Side-chain changes in a nanobody against a bacterial PD(D/E)XK endonuclease domain-containing protein

The target, a bacterial PD(D/E)XK endonuclease domain-containing protein: MPTRQTKTIETTHQAMKNTAYENIVKGWLMQDGWQVFSPELDHGHQTDVLISDGDRYYRIQVKTVESKSKEHTVDRMWKDDNSIDAVVYFAHNSDWGLVAPAFKEKKRTLGHPDHFSFSKFSPKEFLAAFHSIPNG

The starting nanobody binder, numbered sequentially along its chain: DVQLVESGGGVVQPGGSLRLSCVASGYYFSRYSMGWYRQAPGKEREKVAHIFTDGSTEYADSAKGRFTISRDESKNTVYLQMNSLRPEDTAAYYCRALYFFGRLDYWGQGTLVTVSS

This is the structural model for those sequences.
Amino acid sequence: MPTRQTKTIETTHQAMKNTAYENIVKGWLMQDGWQVFSPELDHGHQTDVLISDGDRYYRIQVKTVESKSKEHTVDRMWKDDNSIDAVVYFAHNSDWGLVAPAFKEKKRTLGHPDHFSFSKFSPKEFLAAFHSIPNG
Amino acid sequence: DVQLVESGGGVVQPGGSLRLSCVASGYYFSRYSMGWYRQAPGKEREKVAHIFTDGSTEYADSAKGRFTISRDESKNTVYLQMNSLRPEDTAAYYCRALYFFGRLDYWGQGTLVTVSS
């Protein structure tokens, strides 16, 4: 669970959690050797992190989820699977995250068989999951 | 190209055990993460277990404590040891090999597991 010791308004705190996870993902991918880019203007583009291995570019969305259970569904937060390549979910009040390929259906269960879990405290597990996802 | 051949399925009584094997043909076995999936009639395919290239594993809640996935690099083989089998484990079991954003995504033909009294 994130530790909060600094008082701030609730809406600022919520906005900063997702930004913190975006920066964590960037840092983990930098350690893995990716070229990592932050979109300067993200309005309407759906991409939080852009990466490249020198051959291809991959568009990544990072989302915080409030569910404690992987049996819950999530809404697709992009127009279709052509707008991003992968989404990374961080559980707000649990110690897990999920990596998923961009899916096309409007809703999908968090526990979908194409999704791979990692511990929020393990860059190694994140990278293993990230490298294992199929195309959406 | 990679071909995946499953074996070890069969009919077993509740409480019994089976060991599924998936032999991967082709080079670079160490690059693939591998998983076991199952599909019962009338149900959606579900992931049962997955083993990553670094040896770490992931299990569905229904499999935890009963099933163990492992890999043998010298034989290009992934195993699923299934213990304490229940009738609800009855399904076709499929092996899957994955590499890097679907650059490689291969399925086996499946092996049938039937758990009945």

The structures and binding effects described here may be plausible, but all were computed and none was measured.

Design 1. The binder received arginine in place of Ser33 and alanine in place of Gly102. Predicted affinity was much lower than for the starting design, the first incumbent. Ser33 in CDR1 had hydrogen-bonded to target Ser132, and Gly102 in CDR3 had made a backbone hydrogen bond with target Ile133. The new complex could not be modelled reliably. Arginine may have been too long to replace a serine, but the two effects could not be separated.

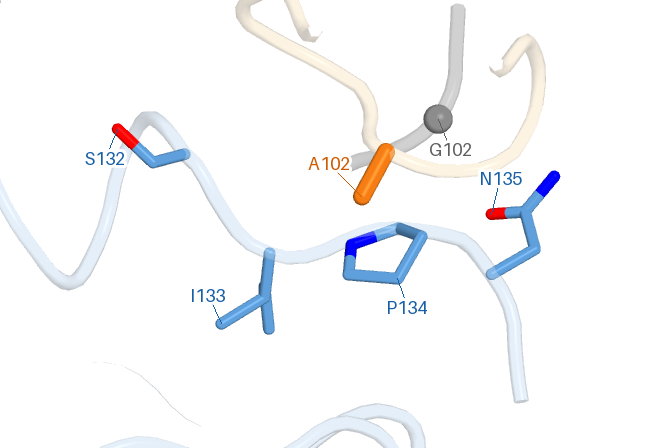
Alanine (orange) in place of Gly102 (gray), overlaid on the earlier pose near target Ser132, Ile133 and Pro134 (blue). The close-ups each come from a single predicted structure, whose polar contacts are dashed; only those that persist from model to model count as bonds in the text.

Design 2. Asparagine in place of Glu58, with phenylalanine in place of Arg96, was predicted to be strongly deleterious. Glu58 in CDR2 had hydrogen-bonded to target Ser117, including its backbone, while Arg96 in CDR3 had formed a salt bridge with target Asp114. No trustworthy pose emerged. Asparagine has less reach than glutamate, and phenylalanine cannot pair with an acid, so both anchors may have failed.

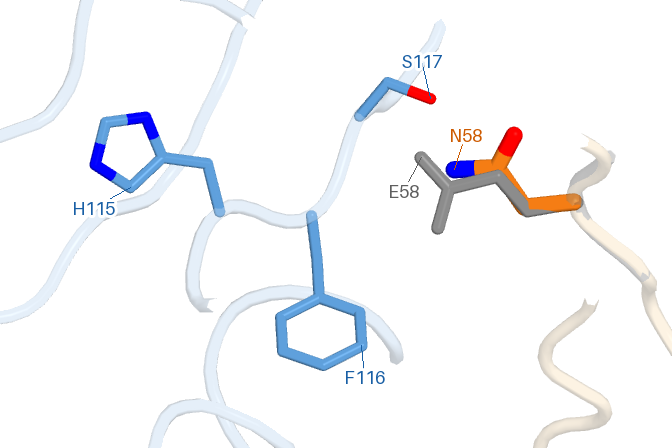
Asparagine in place of Glu58, overlaid on the earlier pose beside target Phe116 and Ser117.

Design 3. With threonine in place of Ser33 and asparagine in place of Gly102, predicted affinity fell far below the incumbent's. The binder's placement was uncertain, leaving the fate of the bonds to target Ser132 and Ile133 unknown. Threonine retains a hydroxyl but adds a methyl group, and asparagine restricts the backbone more than glycine does. Either might have mattered.

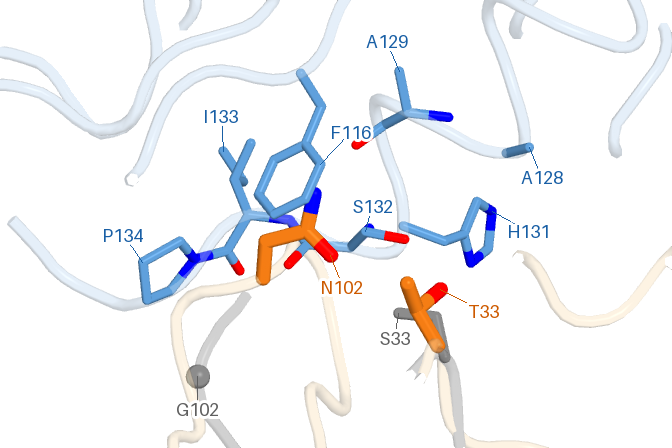
Threonine in place of Ser33 and asparagine in place of Gly102, overlaid on the earlier pose near target Ser132 and Ile133.

Design 4. Tyrosine in place of Arg103 and valine in place of Asp105, both in CDR3, were together predicted to be highly deleterious. Arg103 had formed a salt bridge with target Asp53 and a hydrogen bond to target Tyr58, despite the like charge of target Arg56 nearby. Asp105 had only grazed target Pro134. With no dependable pose to inspect, losing the arginine's charge was one possible explanation.

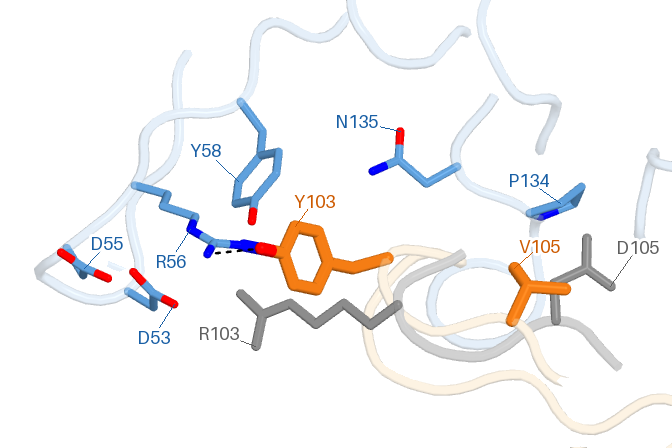
Tyrosine in place of Arg103 and valine in place of Asp105, with target Asp53, Arg56, Tyr58 and Pro134.

Design 5. Threonine in place of Glu58 and threonine in place of Gly102 gave much lower predicted affinity. The bound arrangement was again unresolved. Like asparagine, threonine may have been too short to reach target Ser117, and its branched side chain could also have strained CDR3 beside target Ile133.

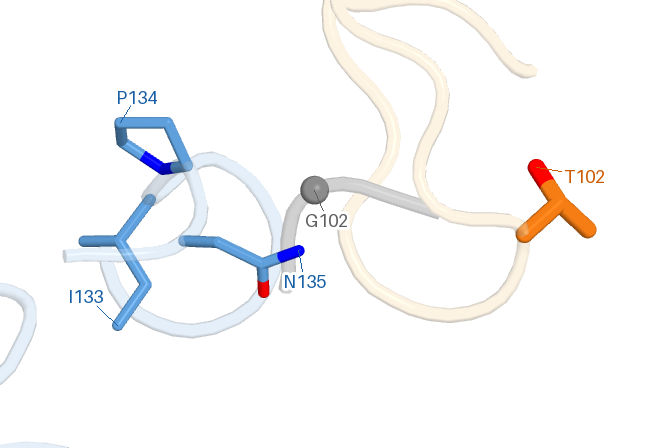
Threonine in place of Gly102, overlaid on the earlier pose near target Ile133, Pro134 and Asn135.

Design 6. Tyrosine in place of Ser33 came with lysine in place of Phe101, and predicted affinity dropped sharply. Phe101 in CDR3 had rested against target Tyr58, Ala86, Phe130 and Ile133, a largely hydrophobic patch. No convincing complex was obtained. A charged lysine would probably suit that patch poorly, while tyrosine could have crowded target Ser132.

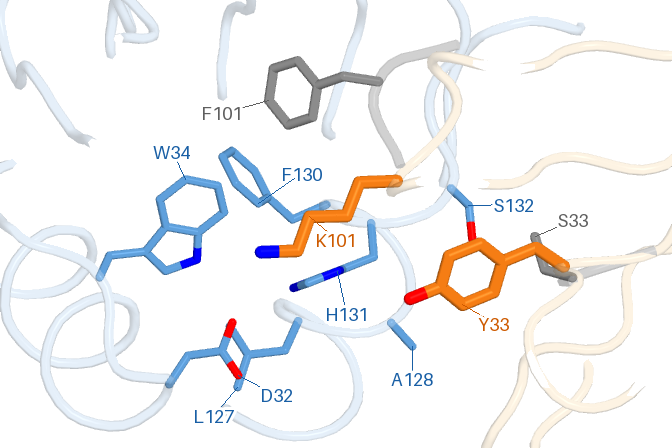
Tyrosine in place of Ser33 and lysine in place of Phe101, overlaid on the earlier pose near target Trp34, Phe130 and Ser132.

Design 7. Arginine in place of Ser56, with tryptophan in place of Gly102, was predicted to be neutral. The CDR2 serine had merely brushed target Ala128, whereas arginine made a salt bridge with target Glu125 and hydrogen bonds to the backbone there and at target Ser117. Tryptophan lay against target Tyr58, Asp85, Pro101, Pro134 and Asn135, and bonded to the Pro134 backbone. However, binder residues 101 and 102 lost their backbone bonds with target Ile133, and binder Arg103 lost its bond to target Tyr58. Gains and losses apparently cancelled, and the incumbent stayed.

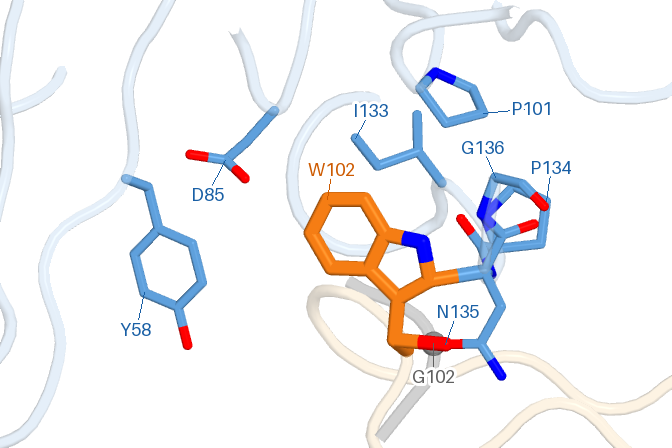
Tryptophan in place of Gly102, with target Tyr58, Asp85, Pro134 and Asn135.

Design 8. With glutamine in place of Glu58 and alanine in place of Gly102, predicted affinity was higher, and both changes passed into a new incumbent. Glutamine, which matches glutamate's length without its charge, kept the hydrogen bond to the backbone of target Ser117, though not the second bond to that residue. Alanine traded the backbone bond with target Ile133 for contact with target Pro134 and Asn135. Neither change could take sole credit, but alanine's tolerance here pointed to the arginine as the trouble in design 1.

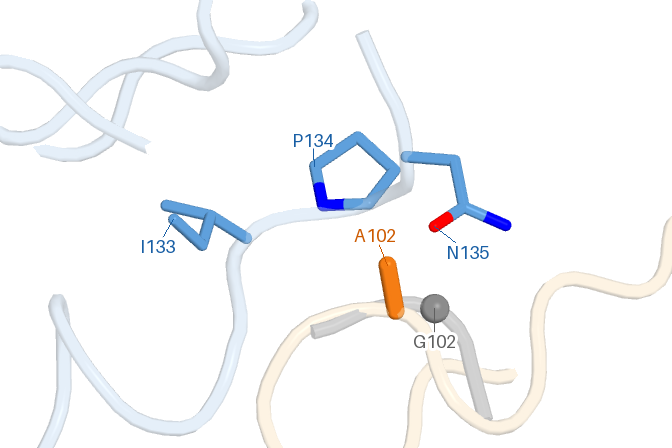
Alanine in place of Gly102, with target Ile133, Pro134 and Asn135.

Design 9. Histidine in place of Ser33 and leucine in place of Phe100 were predicted to be very deleterious. Phe100 in CDR3 had nestled against target Trp34 and His131, sharing a backbone hydrogen bond with the latter. The variant could not be placed with confidence. Leucine lacks a flat aromatic face, and histidine may have been too bulky beside target Ser132.

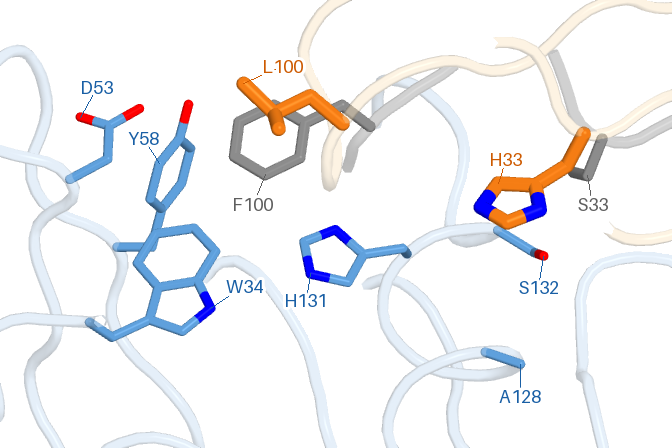
Histidine in place of Ser33 and leucine in place of Phe100, with target Trp34, His131 and Ser132.

Design 10. Predicted affinity was far lower with threonine in place of Ser33 and valine in place of Phe101. Threonine preserved the hydrogen bond to target Ser132. Valine touched target Trp34 and made a backbone bond to target Tyr58, but gave up the ring's packing against target Tyr58, Asp85, Ala86, Phe130 and Ile133. Other contacts shifted, including a new salt bridge from binder Arg103 to target Asp85. The missing ring seemed the likelier cause, although threonine had also appeared in design 3.

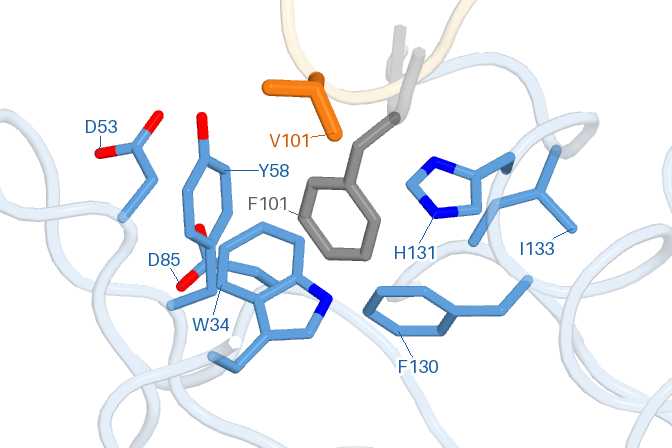
Valine in place of Phe101, with target Trp34, Tyr58, Phe130 and Ile133.

Design 11. Threonine in place of Tyr28 in CDR1, with leucine in place of Ala102, was predicted to be beneficial, and this design became the incumbent. Position 28 made no lasting target contact before or after, and leucine relinquished alanine's contacts with target Pro134 and Asn135. Elsewhere, binder Tyr99 reached target His131, and binder Phe100 left target Trp34 while gaining target Asp85 and Ile133. Binder Arg96 and Phe101 lost some packing. The changed residues' own contacts did not explain the gain, which may have come from CDR3 settling differently.

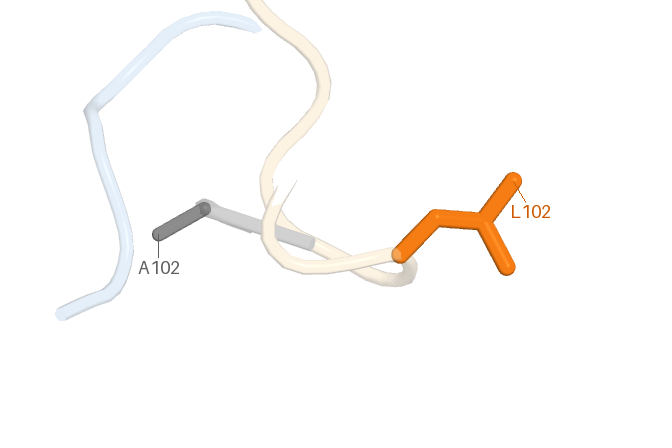
Leucine in place of Ala102, with the old binder overlaid on the new pose and no target residue close enough to draw.

Design 12. Tyrosine in place of Leu98 and aspartate in place of Phe100 gave much lower predicted affinity than the incumbent's. Leu98 in CDR3 had fitted against target Phe116, Ser132 and Pro134. Phe100 by now contacted target Tyr58, Asp85, Phe130, His131, Ile133 and Asn135. No reliable pose resulted. Tyrosine may have overfilled the leucine's space, while aspartate would have removed a broad nonpolar surface and put a like charge near target Asp85.

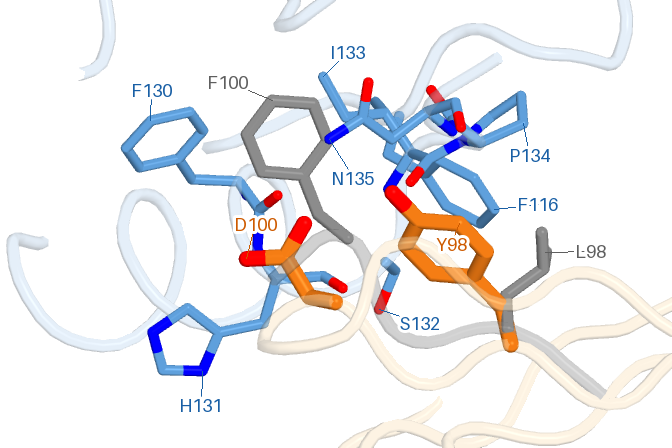
Tyrosine in place of Leu98 and aspartate in place of Phe100, overlaid on the earlier pose near target Phe116, His131 and Pro134.

Design 13. The pairing of glycine in place of Asp54 and valine in place of Leu98 was predicted to be strongly deleterious. Asp54 in CDR2 had formed a salt bridge with target Lys124, and glycine made no persistent contact. The shorter valine touched target Ser132 and Ile133 but no longer reached Phe116 or Pro134. Binder Gln58 also lost a hydrogen bond to target Ser117. Lost charge pairing and lost packing could both have contributed.

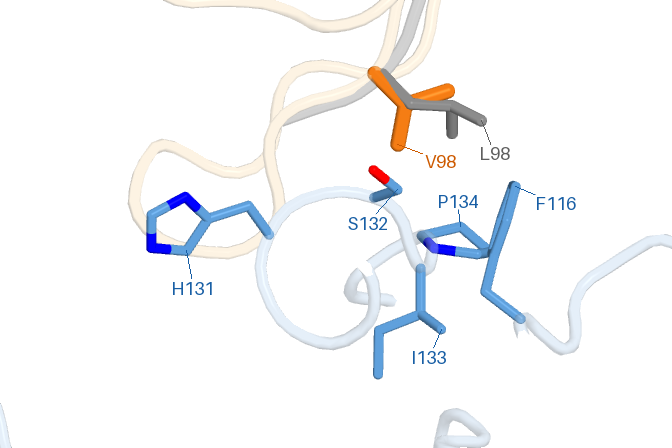
Valine in place of Leu98, with target Phe116, Ser132, Ile133 and Pro134.

Design 14. With aspartate in place of Arg96 and lysine in place of Tyr99, predicted affinity fell steeply. Arg96 had paired with target Asp114, and Tyr99 had leaned on target His131. The modelled complex was too uncertain to interpret. Turning a salt bridge into a meeting of two acids was a plausible cause, though the lysine's share was unknown.

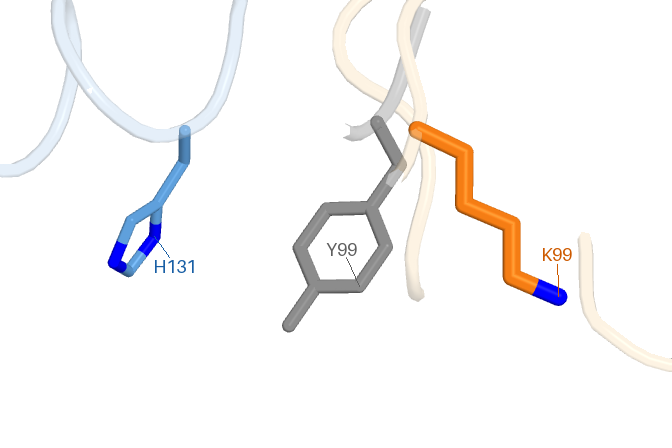
Lysine in place of Tyr99, overlaid on the earlier pose beside target His131.

Design 15. Isoleucine in place of Phe100, together with tyrosine in place of Arg103, left predicted affinity much lower. The phenylalanine's extensive packing and backbone bonds to target His131 and Asn135 dwindled to glancing contact with target His131 and Ile133. Tyrosine only skimmed target Asn135, where arginine had packed, and binder Phe101 lost contact with target His131. Hydrophobicity alone seemed insufficient at position 100, and removing the like charge near target Arg56 did not compensate.

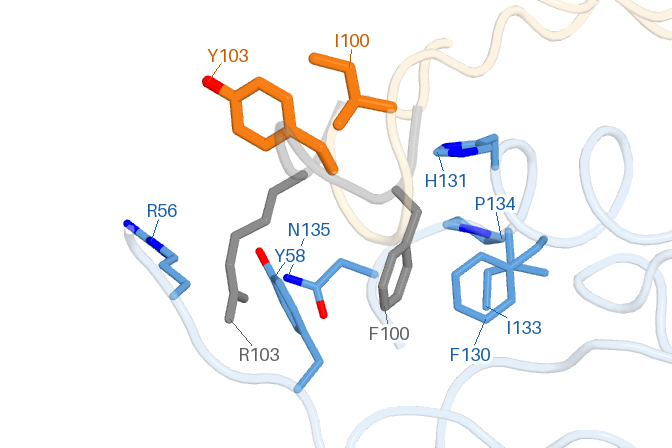
Isoleucine in place of Phe100 and tyrosine in place of Arg103, with target Arg56, His131, Ile133 and Asn135.

Design 16. Asparagine in place of Tyr99 and glycine in place of Leu104 gave higher predicted affinity, and both were carried into the new incumbent. Asparagine kept the contact with target His131 and added a hydrogen bond to it, while the backbone of binder Arg31 gained another. Neither residue at position 104 consistently touched the target. A small amide may have suited the histidine better, but glycine could also have helped by freeing the loop.

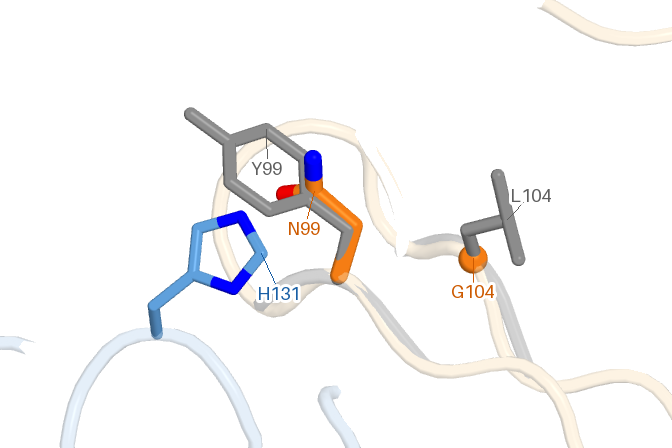
Asparagine in place of Tyr99 and glycine in place of Leu104, with target His131.

Design 17. Aspartate in place of Leu98 and asparagine in place of Phe100 were predicted to be severely deleterious. No credible bound arrangement was found. Both changes put small polar groups where nonpolar side chains had covered target residues such as Phe116, Phe130 and Pro134, probably sacrificing packing at a cost in desolvation.

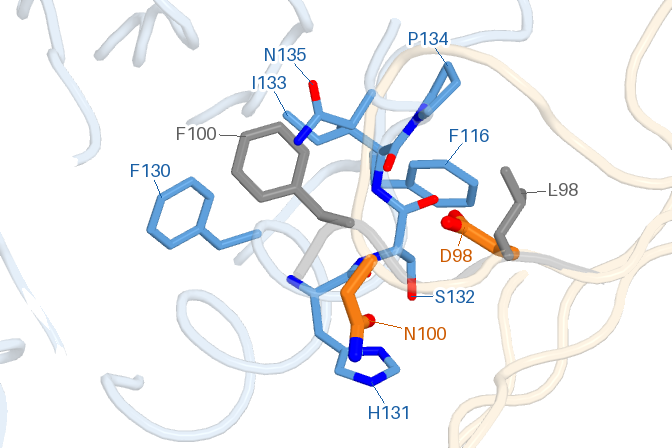
Aspartate in place of Leu98 and asparagine in place of Phe100, overlaid on the earlier pose near target Phe116, Phe130 and Pro134.

Design 18. With glutamine in place of Arg31 in CDR1 and threonine in place of His50 in CDR2, predicted affinity was essentially unchanged, so the incumbent remained. Position 31 bonded to target His131 through its backbone, which glutamine did equally well. Threonine, like histidine, sat against target Phe116. Preserving both contacts probably explained the neutral result.

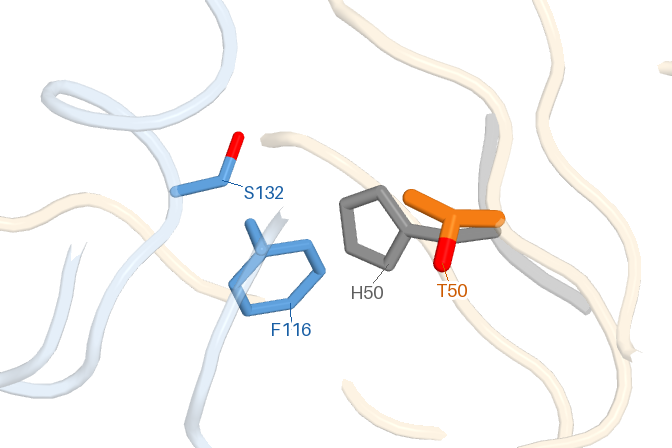
Threonine in place of His50, with target Phe116 and Ser132.

Design 16 was the best overall, with a confidently modelled interface and much higher predicted affinity than the start. It carried threonine in place of Tyr28, glutamine in place of Glu58, asparagine in place of Tyr99, leucine in place of Gly102 and glycine in place of Leu104.

Its sequence: DVQLVESGGGVVQPGGSLRLSCVASGYTFSRYSMGWYRQAPGKEREKVAHIFTDGSTQYADSAKGRFTISRDESKNTVYLQMNSLRPEDTAAYYCRALNFFLRGDYWGQGTLVTVSS

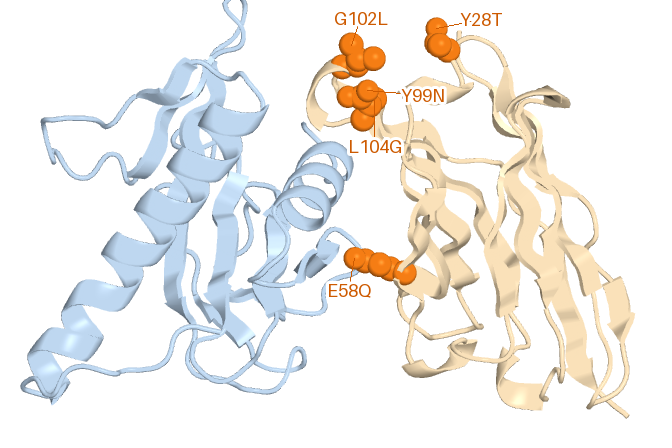
The whole final complex, with the target pale blue, the binder pale orange and the side chains that differ from the start as orange spheres.

Because changes always came in pairs, preferences at single positions remained inferences. The predictions favored a nonpolar core in the binder's CDR3: Leu98 against target Phe116 and Pro134, and aromatic Phe100 and Phe101 over target Tyr58, Phe130 and His131. Binder Phe52, never varied, also covered target Phe116. Around this core they favored binder Arg96 opposite target Asp114, binder Asp54 opposite target Lys124, a small serine at 33 for target Ser132, a long, neutral glutamine at 58 for target Ser117, and asparagine at 99 for target His131. Binder positions 31, 50 and 102 appeared more tolerant.

The predictions argued against replacing either CDR3 phenylalanine with an aliphatic or polar residue, altering the size or polarity of binder Leu98, enlarging binder Ser33, shortening position 58, putting tyrosine at 103, or breaking the salt bridges to target Asp114 and Lys124.